A tyrosine on one helix of the hydrolase TatD from Bacteroidales offers a binder both an aromatic ring to lean on and a hydroxyl to hydrogen bond with. Our starting nanobody reaches it with its CDR2 loop and also lies against a neighbouring helix.

The target: MTQYLRTGPQTMFFFNSTKDVNAHCHDRSAKLVTLDLSEYNDCKLEREDQQFMVGLHPWNTVDDEMYDTFDILSTAITDPRVVGIGEVGIDPLHGASVERQEQLLRYQLRVANEARLPVMFHIVRRYDILIKLFKELKPVASWAVHGFRSSPEVASQLADLGIYMSIGLKFNPETLKAIPRNLILLETDELPDSAIRDVITAVAQVRGRSRRVVSRVARENLRRFLNSGQKSL

The starting nanobody: QVKLQESGGGLVQPGESLTLSCAVSVRITNSSGLGWYRQAPGKQREMVASIILFDYIKYLDSVKGRFTVSRDNTKNTVKLQMNSLKPEDTAIYYCNARILLRGSDSEYWGQGTQVTVSS

Residues are numbered sequentially along each chain, not by an antibody scheme. All structures and binding effects here come from a model's calculations, and none is measured.

We begin in the binder's CDR2 with F54I+K58N. Phe54 rests on the target's Tyr107, Arg110 and Val111, with a backbone hydrogen bond to Tyr107, while Lys58 lies against Tyr67 and forms a salt bridge with Asp68. The predicted effect is strongly negative. The variant cannot be placed reliably, and losing the ring, the charge or both could be responsible.

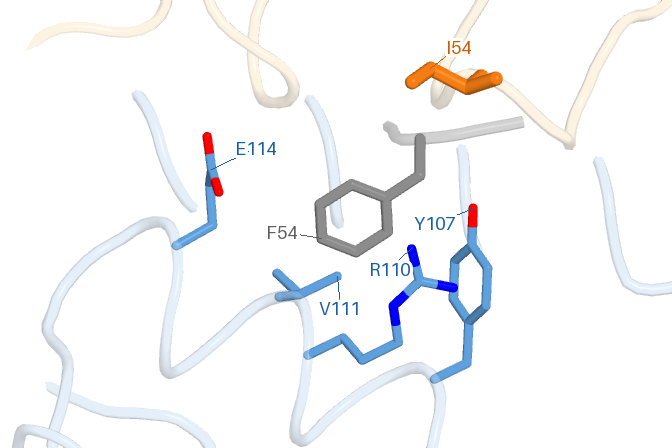
F54I overlaid on the earlier pose near Tyr107, Arg110 and Val111, with the old side chain gray, the new one orange and target residues blue. Each close-up shows one of several predicted models, with close polar atoms joined by dashes; the text goes by what most predictions agree on, which may be fewer bonds.

Next is I57W+L100Q. The binder's Ile57 grazes the target's Tyr67, and Leu100 in CDR3 sits against Thr78. This pair is predicted to bind much more weakly. With no dependable structure, we cannot tell whether the bulky tryptophan or the polar glutamine is at fault.

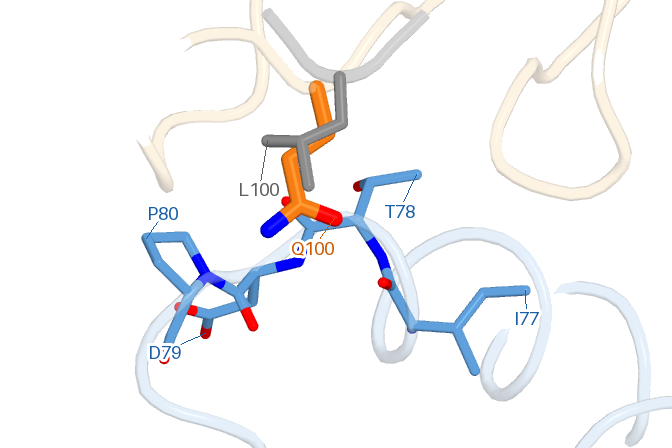
L100Q overlaid on the earlier pose near the target's Ile77, Thr78 and Asp79.

L53F+F54Y enlarges two CDR2 neighbours. Leu53 nestles among the target's Phe70, Ser74, Tyr107 and Val111, beside Phe54 and its contacts on the Tyr107 helix. Predicted binding falls sharply, and the binder's position becomes uncertain. Perhaps the space between the helices cannot take more bulk.

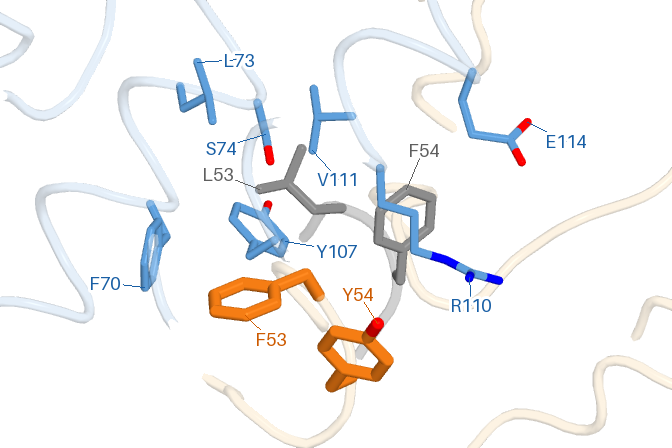
L53F+F54Y with the target's Phe70, Ser74, Tyr107 and Val111.

N30E+S31G+I52T+L100I spans all three binding loops. In CDR1, Asn30 brushes the target's Glu114 and Ser31 rests against it. Ile52 contacts Tyr67, Phe70 and Asp71, and Leu100 contacts Thr78. The variant is predicted to bind far more weakly and has no settled placement. A glutamate beside Glu114 could be repelled, though any of the four changes might contribute.

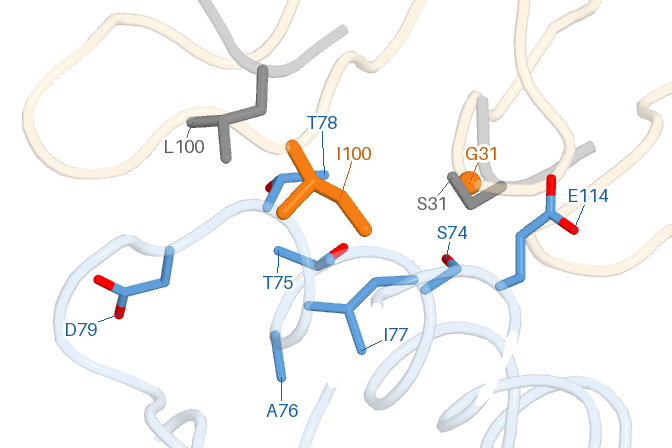
L100I and S31G overlaid on the earlier pose near the target's Ser74, Thr78 and Glu114.

L100F+S106I alters two CDR3 residues near the target's Thr78, which Leu100 leans on and Ser106 only skims. The result is a large negative predicted effect. Both side chains grow, so crowding is conceivable, but there is no trustworthy complex to check.

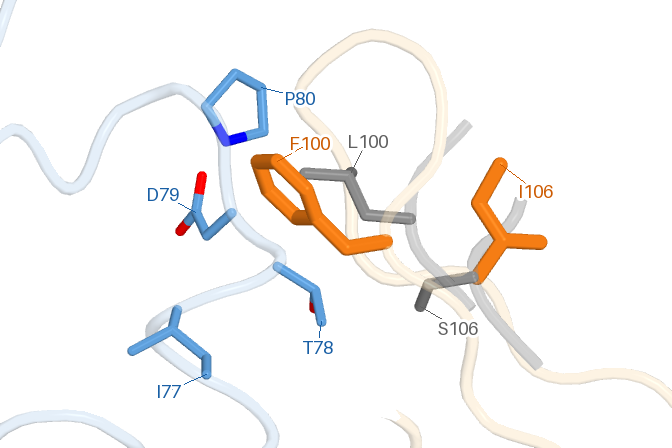
L100F+S106I overlaid on the earlier pose near the target's Ile77, Thr78 and Asp79.

Y56R replaces a CDR2 ring that sits among the target's Met66, Tyr67, Phe70 and Tyr107. Binding is predicted to be much weaker, with no convincing fit. This patch is largely aromatic and nonpolar, and it probably suits a flat ring better than a flexible, charged side chain.

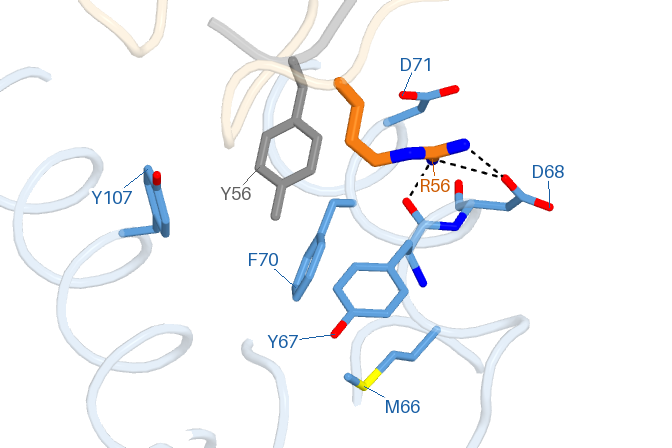
Y56R with the target's Met66, Tyr67, Phe70 and Tyr107.

N30S+Y56F shortens Asn30, at the fringe of the target's Glu114, and removes the hydroxyl from Tyr56 in that same patch. The predicted effect is strongly positive, and this becomes the working design. Ser30 hydrogen bonds to Glu114 through both backbone and side chain, while Phe56 keeps the tyrosine's partners. The binder also shifts: its Arg102 now bonds to the target's Ile77 backbone, while Phe54 stops packing against Tyr107 and Arg98 loses its bond to Thr75. New hydrogen bonds and a less polar ring may both help, but their shares cannot be separated.

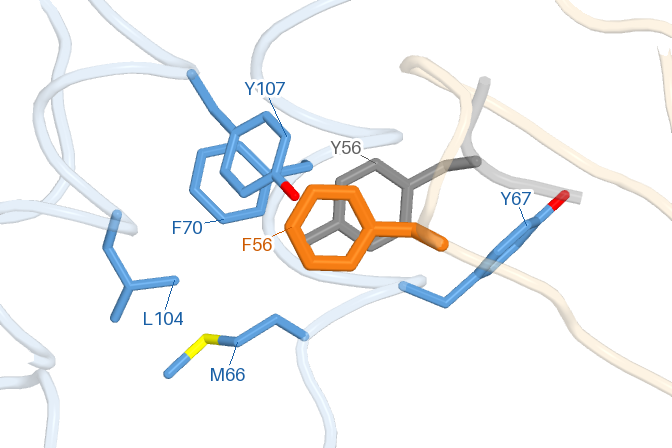
Y56F with the target's Met66, Tyr67, Phe70, Leu104 and Tyr107.

From there comes L53V+R102F. Leu53 now touches the target's Phe70, Tyr107 and Val111. Arg102, in CDR3, hydrogen bonds to the backbone of Ile77, Asp79 and Val82 and lies against Ala115 and Leu117. The pair is predicted to bind far more weakly and cannot be positioned with confidence. Phenylalanine has no way to donate arginine's side-chain hydrogen bonds, a plausible cause, although the valine may matter too.

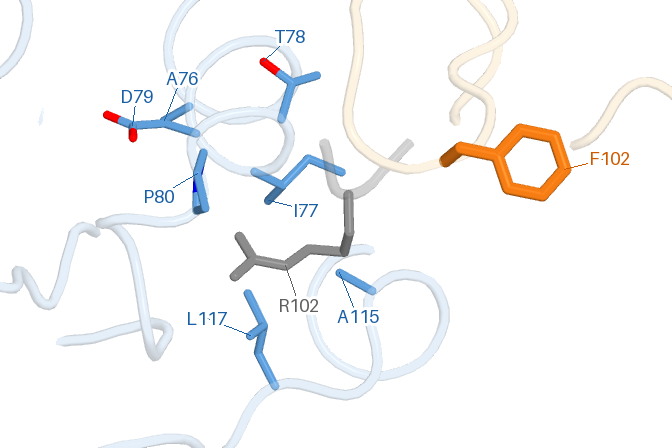
R102F overlaid on the earlier pose near the target's Ile77, Asp79, Ala115 and Leu117.

L100F is then made alone, at a point where Leu100 contacts the target's Ser74 and Thr78. The predicted effect is heavily negative, leaving no reliable structure. The ring apparently cannot be accommodated with the rest of the binder as it stands.

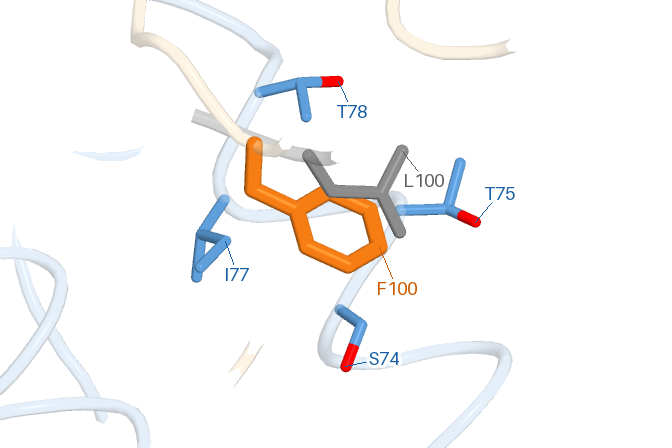
L100F with the target's Ser74, Thr75, Ile77 and Thr78.

I52V trims one carbon from a CDR2 side chain touching the target's Tyr67, Phe70 and Asp71. The variant is predicted to bind more tightly and takes over as the working design. Val52 keeps those partners, while the binder's Phe56 trades contact with Tyr67 for Leu104. The smaller residue may let the loop settle more comfortably.

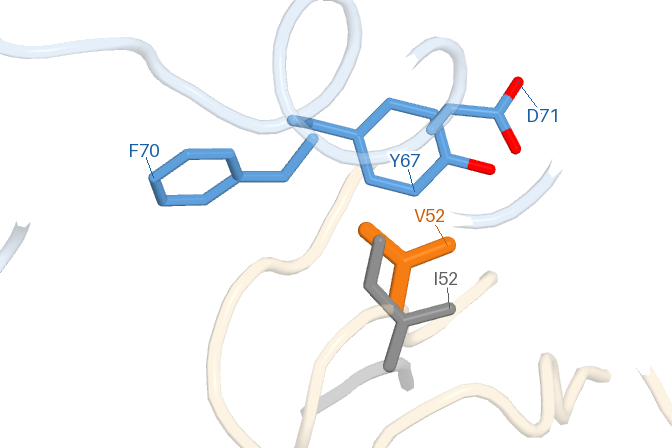
I52V with the target's Tyr67, Phe70 and Asp71.

V52Y+I57Y+K58N+R102S follows. Val52 sits on the target's Tyr67, Phe70 and Asp71, Ile57 is at the edge of Tyr67, Lys58 pairs with Asp68, and Arg102 holds the backbone around Asp79. Predicted binding drops steeply, and no clear arrangement emerges. Two positive charges vanish while two rings arrive, so there are several possible causes.

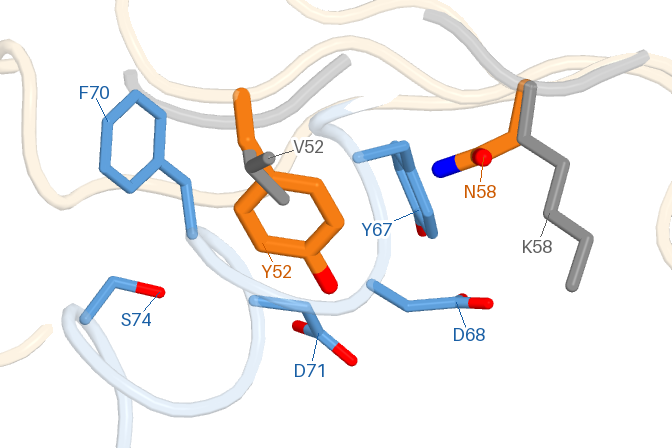
V52Y and K58N overlaid on the earlier pose near the target's Tyr67, Asp68, Phe70 and Asp71.

F56L+I57N+R102F+G103F also involves Ile57 and Arg102, with the same partners. Of the others, Phe56 contacts the target's Met66, Phe70, Leu104 and Tyr107, and Gly103 shares a backbone hydrogen bond with Thr78. The predicted effect is very negative, and the complex is poorly defined. Losing the ring or the arginine could explain it, as could adding bulk where glycine lets the backbone approach closely.

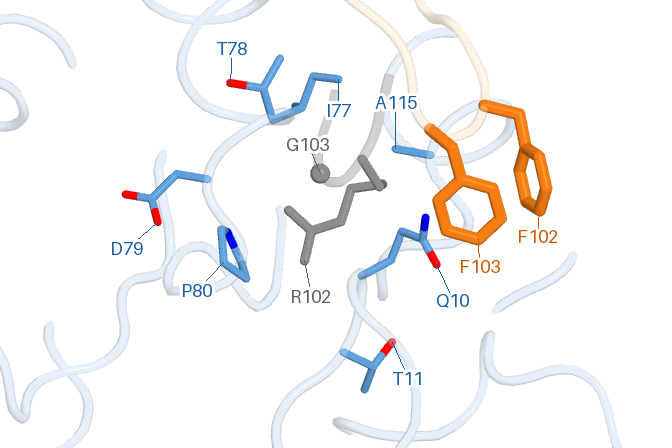
R102F and G103F overlaid on the earlier pose near the target's Ile77, Thr78, Asp79 and Ala115.

G33I adds a side chain in CDR1, where Gly33 has no consistent contact with the target. The predicted effect is positive, so the change joins the working design. Ile33 lies against the target's Asp71, which Val52 gives up, and Phe56 regains Tyr67. The isoleucine probably fills space that was empty.

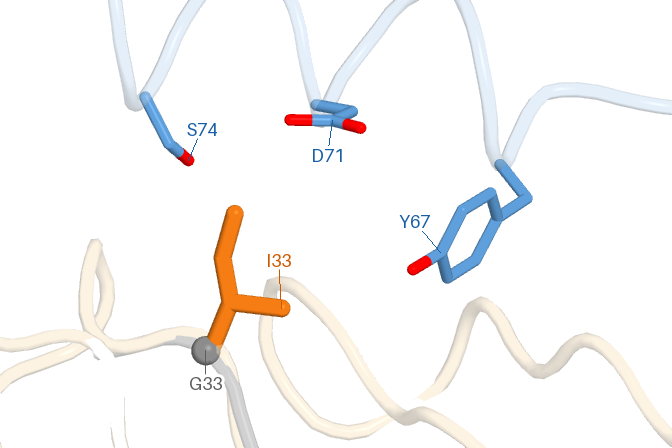
G33I with the target's Tyr67, Asp71 and Ser74.

L53G+D55E+I57A+L100F reworks CDR2 and CDR3 together. Leu53 rests on the target's Phe70, Tyr107 and Val111, and Asp55 touches and hydrogen bonds to Tyr107. Ile57 grazes Tyr67, and Leu100 meets Ser74 and Thr78. The combination is predicted to bind more tightly, and all four changes are carried forward.

Gly53 and Ala57 make only glancing contact, while the longer Glu55 hydrogen bonds to the target's Gln103. Phe100 spreads across Ser74, Thr75, Ile77 and Thr78. In CDR1, Ser30 and Ser31 gain backbone hydrogen bonds to Tyr107 and Ser74 respectively, and Ser31 also meets Val111, though Phe56 again leaves Tyr67. Since L100F was harmful alone, context evidently matters. Removing Leu53's side chain may let the binder seat differently and admit the ring, but no variant isolates this, and I52V and G33I have also arrived in the meantime.

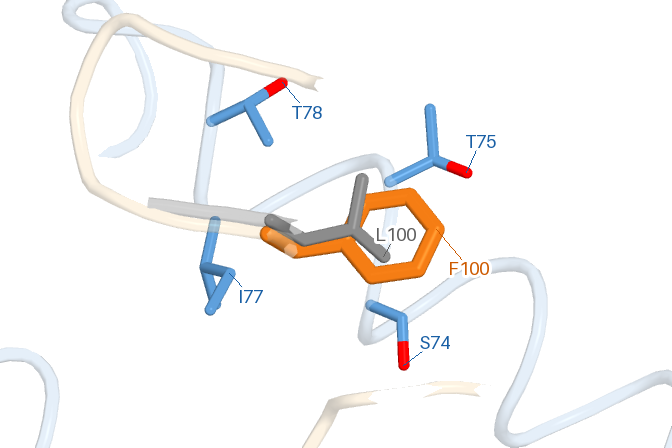
L100F with the target's Ser74, Thr75, Ile77 and Thr78.

T29N changes a CDR1 residue that only just reaches the target's Glu114. The predicted effect is neutral, and the working design keeps threonine. Asn29 is equally peripheral, which probably explains why the swap matters so little.

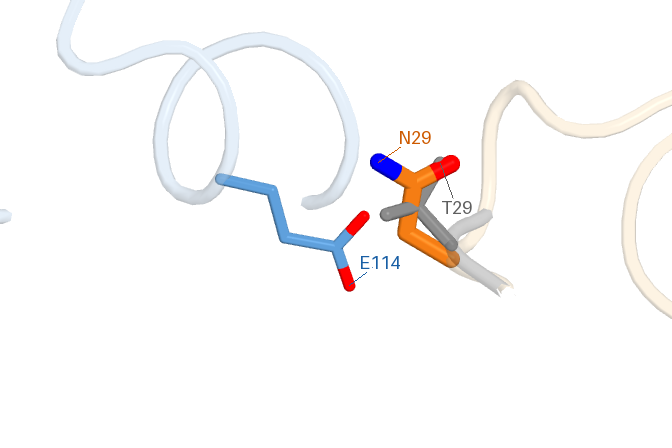
T29N with the target's Glu114.

A57T+L101F concerns Ala57, which skims the target's Glu65 and Tyr67, and Leu101 in CDR3, which skims Ile77 and Thr78. Predicted binding is about the same, so neither change is kept. Both new side chains stay on the margins, and a regained salt bridge from the binder's Arg98 to Asp71 brings no evident benefit.

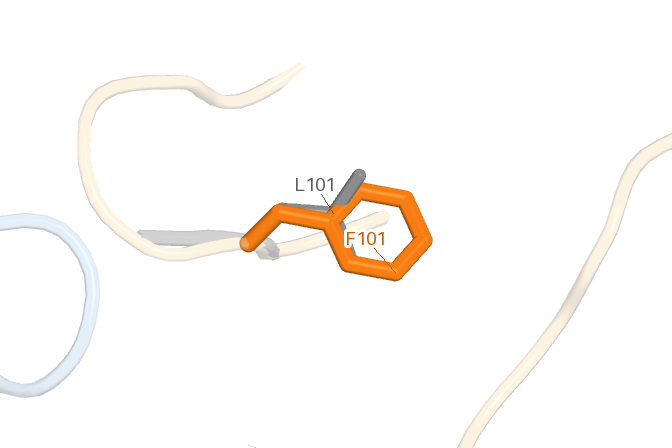
L101F, with no target residue close enough to be drawn.

The best design overall is therefore N30S+G33I+I52V+L53G+D55E+Y56F+I57A+L100F. It is predicted to bind much more tightly than the start, with a confidently modelled interface.

Its sequence: QVKLQESGGGLVQPGESLTLSCAVSVRITSSSILGWYRQAPGKQREMVASIVGFEFAKYLDSVKGRFTVSRDNTKNTVKLQMNSLKPEDTAIYYCNARIFLRGSDSEYWGQGTQVTVSS

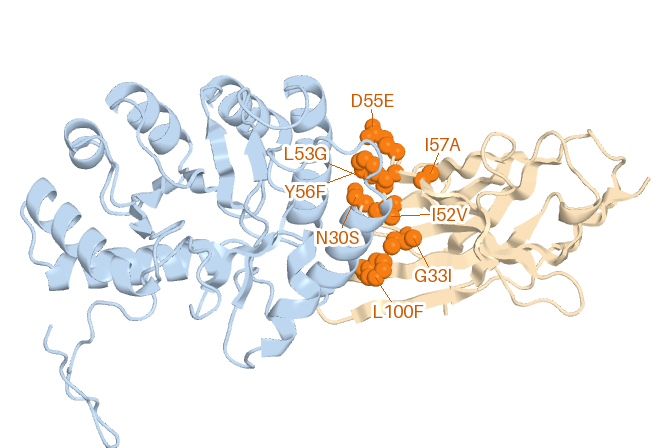
The whole final complex, with the target pale blue, the binder pale orange and side chains that differ from the start as orange spheres.

For this target, the predictions favor a nonpolar core: an uncharged ring at binder position 56 against the target's Met66, Phe70, Leu104 and Tyr107, a compact valine at 52 on Tyr67 and Phe70, and isoleucine at 33 on Tyr67 and Asp71. Around it they favor polar anchors. The binder's Ser30 and Ser31 bond to the two helices, Glu55 to Gln103 and Lys58 to Asp68, while Arg102 and Gly103 hold the backbone around Thr78. These anchors are only ever changed alongside other residues, so their individual worth is uncertain.

The predictions argue against arginine at 56, against bulky rings at 52 or 53, and against giving up Lys58 or Arg102, though only the first is tested alone. Phenylalanine at 100 is favored only together with the remodelled CDR2, including glycine at 53. The swaps tried at the fringe positions 29 and 101 offer no predicted gain.